The starting design is an 86-residue helical minibinder modelled against restriction endonuclease subunit R from a Bacteroidota bacterium, with its second and fourth helices facing the target. All structures and outcomes here are computed rather than measured, with effects on binding inferred from predicted complexes and the assessed quality of their interfaces.

Target sequence: MKSLQIQFRNYDFRFRKEKEEEKIFDIIRKKFVALTPEEFVRQNILHHLVFDKHYPKGLISIETGLKVFELNKRTDLIVFDKNAKPFLLIECKAPAIKVTQAVLDQVSRYNLKLKAPFIVVSNGNETLICKINFETEEYIFLQELPAIDGK

Starting binder sequence: DAVEVLRRLAEQGIDSDDDARRVFHILREFIDEDRFDNIETLELGLRLLRRAIRVLARLGDDDLRFVLSNIYRQVRAELREARRRQ

Modelled complex:
Amino acid sequence: MKSLQIQFRNYDFRFRKEKEEEKIFDIIRKKFVALTPEEFVRQNILHHLVFDKHYPKGLISIETGLKVFELNKRTDLIVFDKNAKPFLLIECKAPAIKVTQAVLDQVSRYNLKLKAPFIVVSNGNETLICKINFETEEYIFLQELPAIDGK
Amino acid sequence: DAVEVLRRLAEQGIDSDDDARRVFHILREFIDEDRFDNIETLELGLRLLRRAIRVLARLGDDDLRFVLSNIYRQVRAELREARRRQ
């Protein structure tokens, strides 16, 4: 198991204060959401996917029909491929939460129904990226996010 | 130009899985290329998506239906923001 540190750029985040609550603009949901440590990690990863890795925004899903896939509300990001199949499942954690094998195993259990070939767990400082072999049930740890075949 | 593409798509009808998949490819590209540039294109896009989603529900293609629903939510959010700005 080998984690990596994603080098986030200084993205042009939009911040707002509403009723003494700090908010950050979500470029997929097109609305301001509560700015928590976990949300800031999610927004950095989201901006990295879109602007650095060129993932198409139309293929990224946040806070989606988790009941349809029987996932809990804590599953953060699902990316689909150009054939509308699950491609990447991403679980974001607050920076204080350690990224461990136990966390990876939990996310992998959620992925049994989704069957995305890639899963990611990140707290912003450490990121695990895994390719899943569904025949052998093995993880292959990667040192970069997979290229997406979006067009 | 954008409006005309969407109008032609609407005129062709959306009745099969292949039709819904065409809607998916075209509207995904509209999102990625920022081609939803006014309220008219956003509203037309939503009508196309609602039709395609209903067709997929009847046909039982839940995977494509889910992805189109994601696109639908993104276009709807964009329309709300566009209306707020005027």

On binder helix 2, F24 rests against target L59, K82 and A84, while R28, I31 and D32 line the target segment from P56 to L59. On binder helix 4, F66 and V67 meet target F80, and N70 and Q74 hydrogen-bond to the target backbone. Binder D34, D63 and E78 form salt bridges with target K57, K85 and K30, respectively. Each step applies script-chosen substitutions to the parent sequence, meaning the best design so far, and is judged against it. Substitutions always refer to the binder.

Step 1. After Q74->E, the binder is predicted to show a large loss of affinity. In the parent, Q74 on helix 4 lies against target I28 and hydrogen-bonds to the backbone of target K57 and I60. The variant cannot be placed reliably on the target. Glutamate is similar in size but lacks the amide hydrogen-bond donor, so it probably cannot satisfy the same backbone groups.

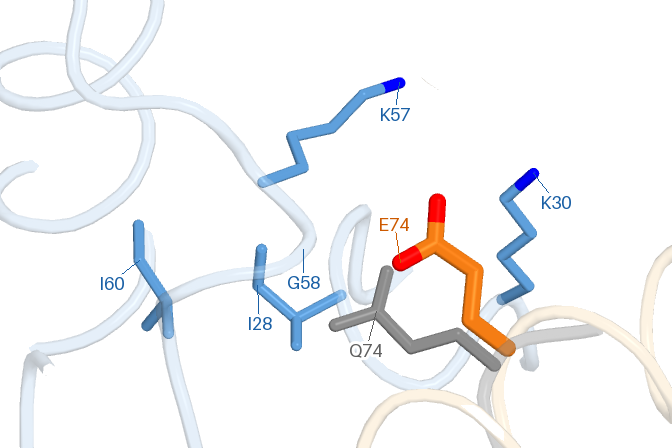
Q74->E with target I28, K30, K57, G58 and I60, showing the old side chain in gray, the new one in orange and target residues in blue. Throughout, dashed lines are the polar contacts of just the one model drawn; the description keeps to bonds found in a majority of the models.

Step 2. With D32->L present, the binder's hold is expected to loosen sharply. D32 on helix 2 sits against target P56 and hydrogen-bonds to the backbone of target K57 and G58, whereas the variant has no dependable binding mode. A carboxylate suits the exposed backbone NH groups at the start of a helix, and leucine presumably leaves them without a partner.

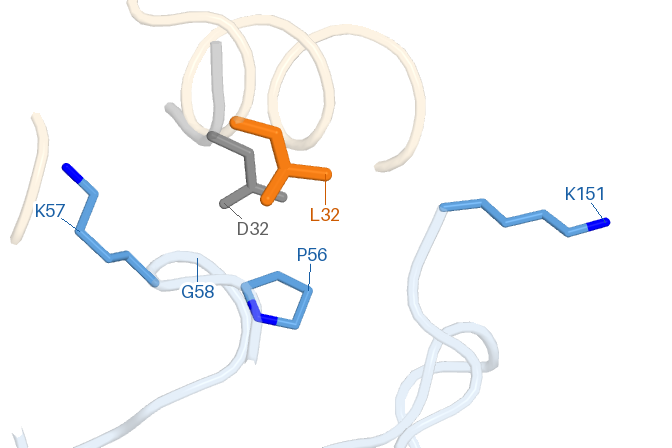
D32->L, overlaid on the parent pose, with target P56, K57 and G58.

Step 3. E29->K with I71->F registers as probably neutral for predicted affinity. On helix 2, position 29 goes from no persistent contact to grazing target G150 and K151. On helix 4, phenylalanine settles against target G58, which isoleucine only brushes. Binder R73 gains a salt bridge to target E63, but binder N70 loses its hydrogen bond to target I60, so gains and losses may cancel. Neither substitution is kept.

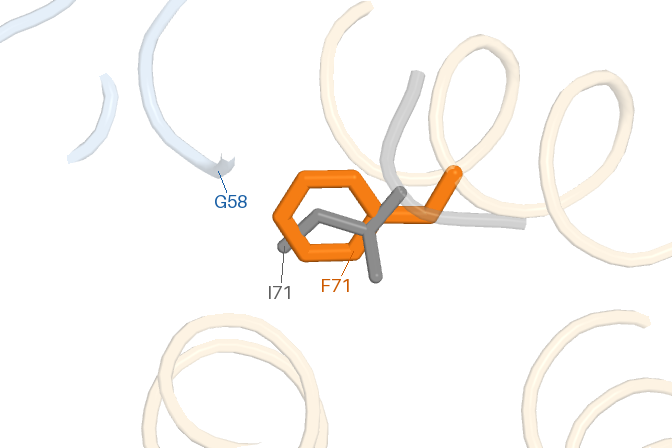
I71->F with target G58.

Step 4. The effect of E78->I is to raise predicted affinity, and the variant becomes the parent sequence. This helix 4 position gives up its salt bridge to target K30 and retains only a glancing contact with that lysine. The ion pair seems dispensable, although the contacts do not explain the improvement.

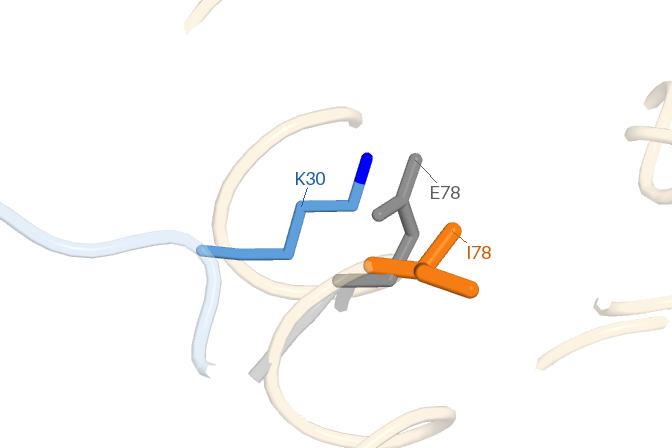
E78->I with target K30.

Step 5. Compared with the parent sequence, the binder carrying F66->M shows a gain in modelled affinity, and the substitution is retained. In the current parent, this helix 4 phenylalanine contacts target T64, V68 and F80; methionine instead meets target F69, F80 and L114. Its flexible chain may follow this hydrophobic patch better than a rigid ring does. Binder N70 also gains a hydrogen bond to the backbone of target G58, while binder D34 loses its salt bridge.

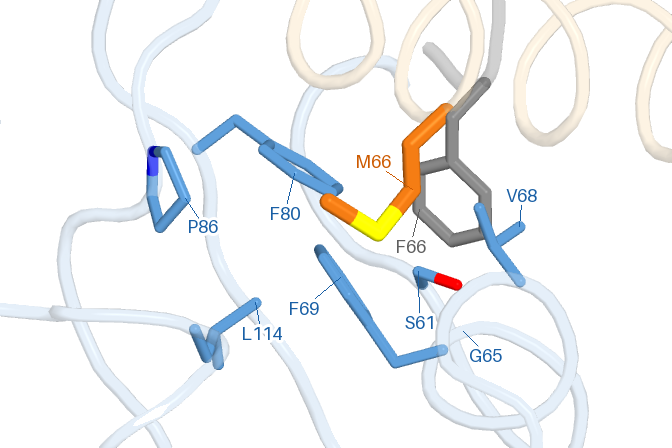
F66->M with target V68, F69, F80 and L114.

Step 6. R28->A with V67->L appears detrimental to predicted binding, and both are discarded. On helix 2, arginine lies across target G58 and L59, but alanine scarcely reaches G58. On helix 4, leucine keeps valine's contacts with target F80 and A84 and adds target L59. Binder I31 and D32 both lose interactions with target G58, which suggests a less secure helix 2, though the effects of the substitutions cannot be separated.

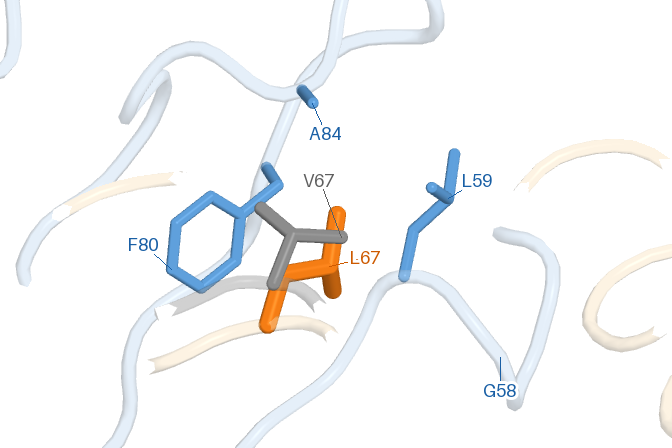
V67->L with target G58, L59, F80 and A84.

Step 7. After M66->Y, the binder is predicted to lose affinity relative to the parent sequence. Tyrosine keeps contact with target F69 and F80 and adds hydrogen bonds to target S61 and E63, but it does not reach target L114. Binder N70 also loses its bond to target G58. The new polar contacts apparently do not make up for methionine's fit, and M66 stays.

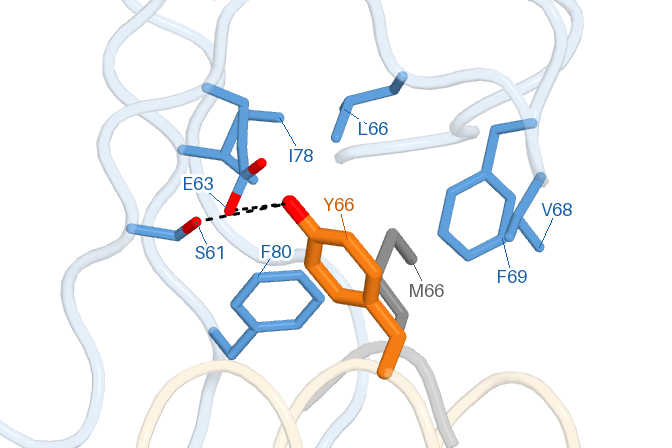
M66->Y with target S61, E63, F69 and F80.

Step 8. With D32->F and V67->F present, the modelled hold on the target loosens greatly. No reliable complex emerges to compare with the parent, where D32 binds the backbone of target K57 and G58 and V67 contacts target F80 and A84. Given step 2, removing the aspartate could be enough to account for this, leaving the effect of F67 unknown.

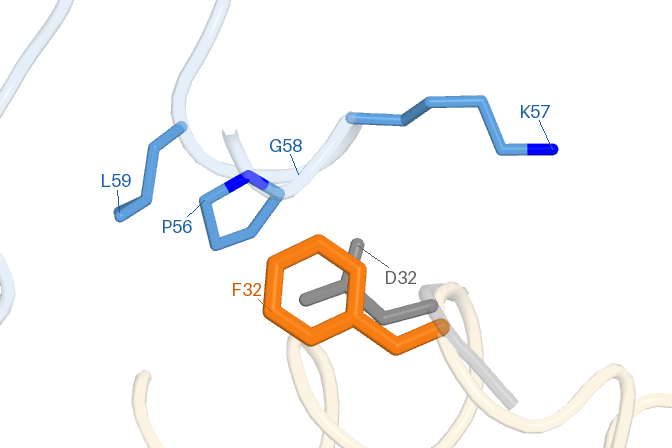
D32->F, overlaid on the parent pose, with target P56, K57, G58 and L59.

Step 9. H25->Q with N70->S registers as a predicted affinity gain, and both enter the parent sequence. On helix 2, histidine only skims target K82, whereas glutamine hydrogen-bonds to its backbone. On helix 4, serine preserves asparagine's bond to the backbone of target I60 and its contact with target S61, but not the bond to target G58. Binder R28 and L64 gain contacts with target K82 and A84, respectively, while binder D63 loses its salt bridge and Q74 its bond to target I60. Closer seating against the target's K82 loop may explain the gain, which cannot be assigned to either substitution alone.

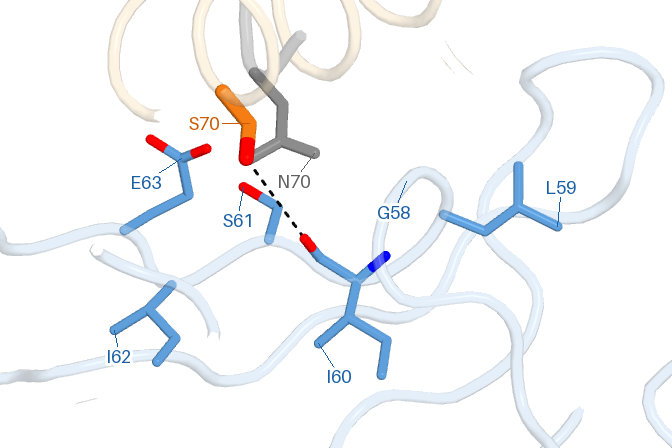
N70->S with target G58, I60 and S61.

Step 10. What R21->I does is lower computed affinity substantially. R21 on helix 2 hydrogen-bonds to the backbone of target N83, despite lying near the like charge of target K85. Isoleucine makes no lasting contact, and binder R28, D63 and L64 lose their packing against target K82, P86 and A84, respectively. The long arginine side chain therefore seems to help secure this whole loop.

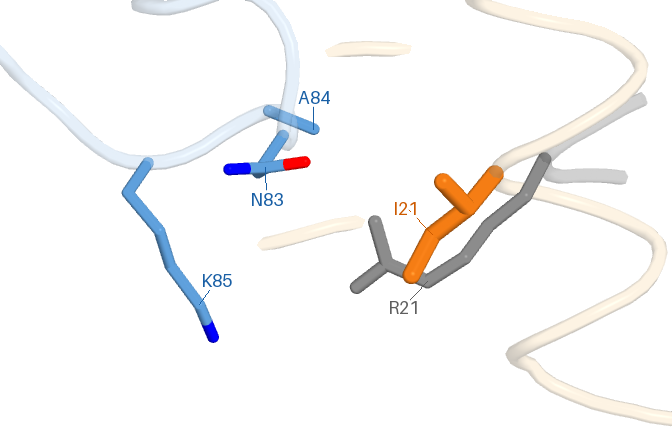
R21->I with target N83, A84 and K85.

Step 11. Compared with the parent sequence, the binder carrying I31->V shows essentially no change in predicted affinity. Both side chains rest against target K57 and G58 from helix 2, suggesting that isoleucine's extra carbon contributes little. The parent keeps I31.

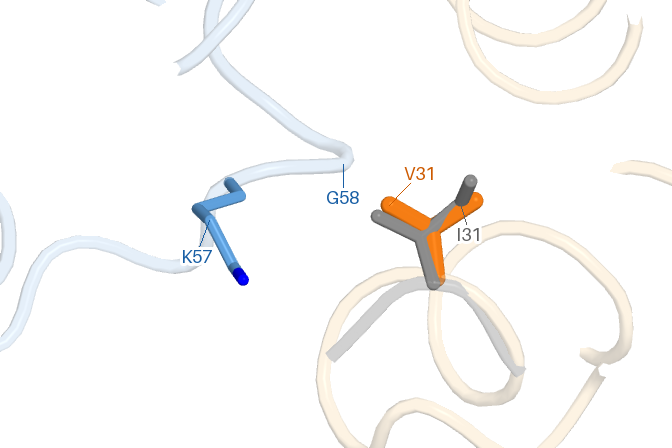
I31->V with target K57 and G58.

Step 12. Q25->N appears inconsequential for modelled binding and is not adopted. The shorter amide loses the hydrogen bond to the backbone of target K82 and makes only marginal contact. Binder D34 and D63 regain their salt bridges, and binder Q74 its bond to target I60. Either these compensate or the Q25 bond is of modest importance.

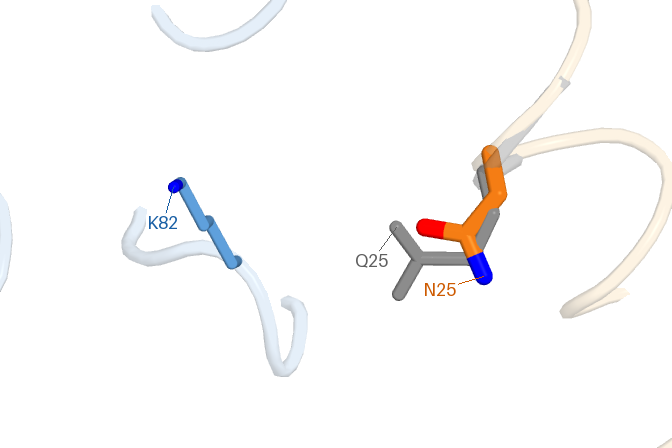
Q25->N with target K82.

Step 13. After F24->W, the binder is expected to show lower affinity than the parent sequence. Tryptophan retains this helix 2 position's contacts with target L59, K82 and A84 and adds target N83. However, binder S70 loses its hydrogen bond to target I60, even as the salt bridges of binder D34 and D63 return. The larger ring may disturb the seating of helix 4, and F24 is retained.

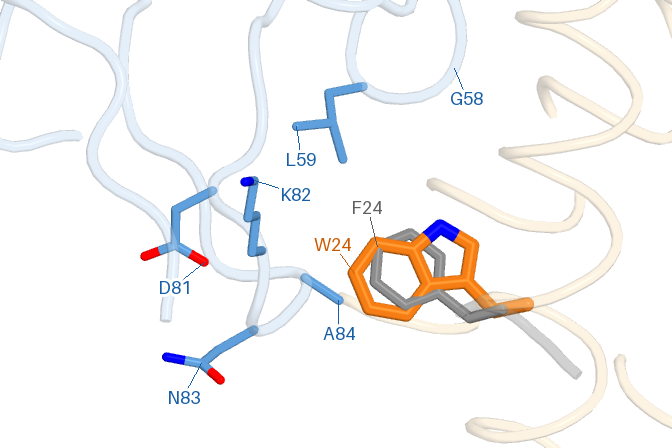
F24->W with target L59, K82, N83 and A84.

Step 14. With A57->K present, the binder's hold is predicted to stay about the same. The position lies on helix 3, and neither alanine nor lysine engages the target consistently, which probably explains the tolerance. The parent sequence is unchanged.

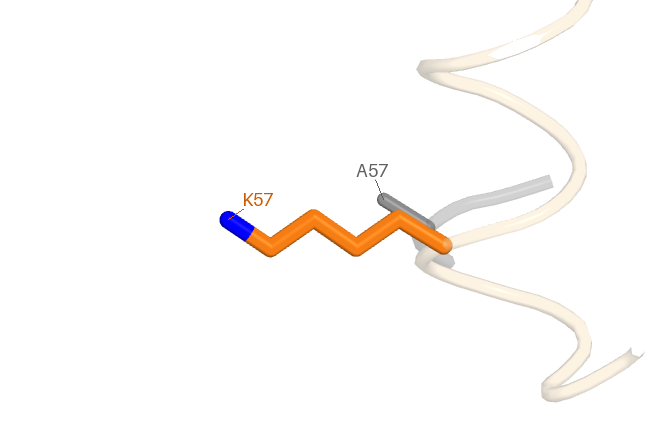
A57->K, with no target residue near enough to be drawn.

Step 15. I31->V with D37->T registers as making little difference to computed affinity, and neither is carried forward. Valine here only brushes target G58, where isoleucine contacts target K57 and G58. Binder loop position 37 has no stable target contact with either residue. As in step 11, slightly less bulk at position 31 seems acceptable.

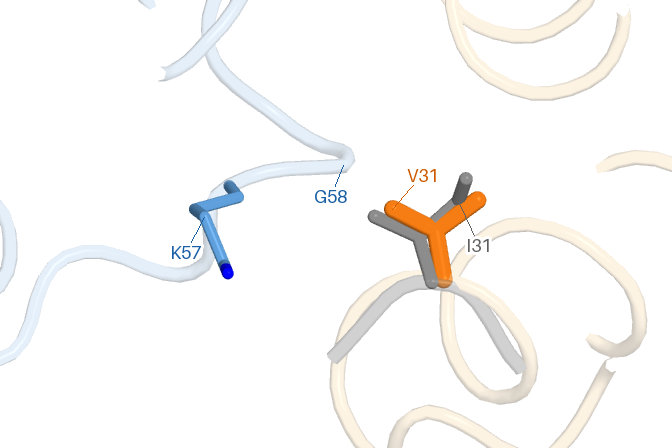
I31->V with target K57 and G58.

Step 16. The combined effect of R21->I and E81->Q is a steep fall in predicted affinity. Position 81 on helix 4 gains a contact with target K30, but position 21 again loses its bond to target N83, and binder D63 and L64 again lose their packing on that loop. The resemblance to step 10 points to removal of the arginine as the likely cause.

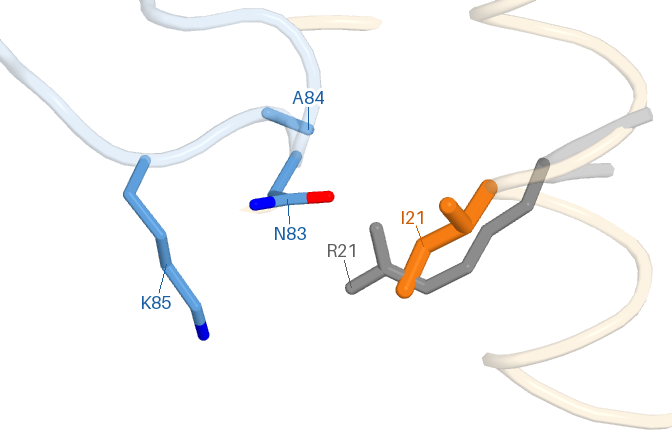
R21->I with target N83, A84 and K85.

Step 17. Compared with the parent sequence, the binder carrying D32->M and R73->N shows a large loss of predicted affinity. The substitutions remove the carboxylate that binds the backbone of target K57 and G58 and the helix 4 charge that pairs with target E63, and the variant has no well-defined placement. This matches the other replacements of D32, so the separate importance of R73 remains unresolved.

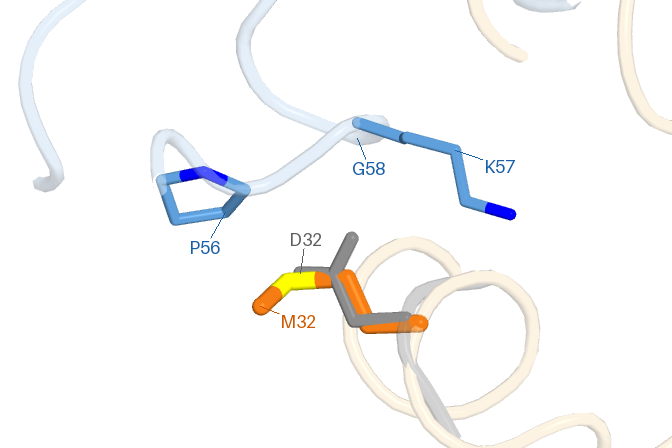
D32->M, overlaid on the parent pose, with target P56, K57 and G58.

The best design overall is the one from step 9, which carries H25->Q, F66->M, N70->S and E78->I. Its interface is modelled with confidence, and it is predicted to bind far better than the starting design.

Final binder sequence: DAVEVLRRLAEQGIDSDDDARRVFQILREFIDEDRFDNIETLELGLRLLRRAIRVLARLGDDDLRMVLSSIYRQVRAILREARRRQ

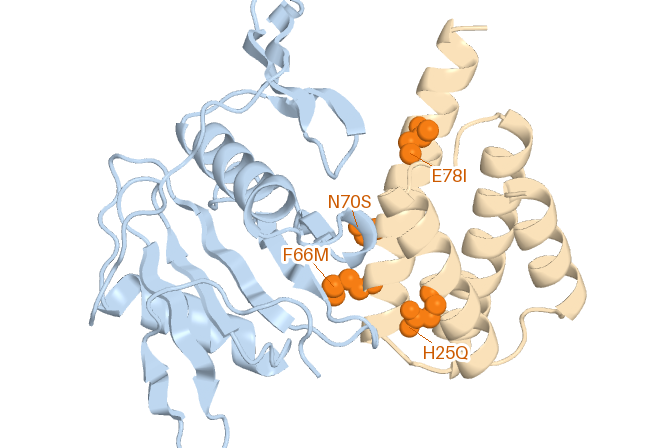
The final complex, with the target in pale blue, the binder in pale orange and side chains that differ from the start as orange spheres.

The predictions favor a binder whose polar side chains engage the target's exposed backbone. The clearest cases are aspartate at binder position 32, facing target K57 and G58, and arginine at 21, reaching target N83. Glutamine is strongly preferred to glutamate at binder position 74 in the starting design, although in the final complex it retains only its packing against target I28.

Around these anchors, the models favor methionine over phenylalanine or tyrosine at binder position 66, beside target F80, and phenylalanine over tryptophan at 24, beside target L59. They also prefer isoleucine to glutamate at binder position 78, and binder Q25 and S70 as a pair. Asparagine at 25, valine at 31 and lysine at 57 of the binder are tolerated without predicted benefit. The changes to avoid are hydrophobic replacements of binder D32 or R21, glutamate at 74 and, less severely, tryptophan at 24, tyrosine at 66 or R28->A combined with V67->L. Additional salt bridges to the target's lysines are not, on their own, a reliable sign of higher predicted affinity.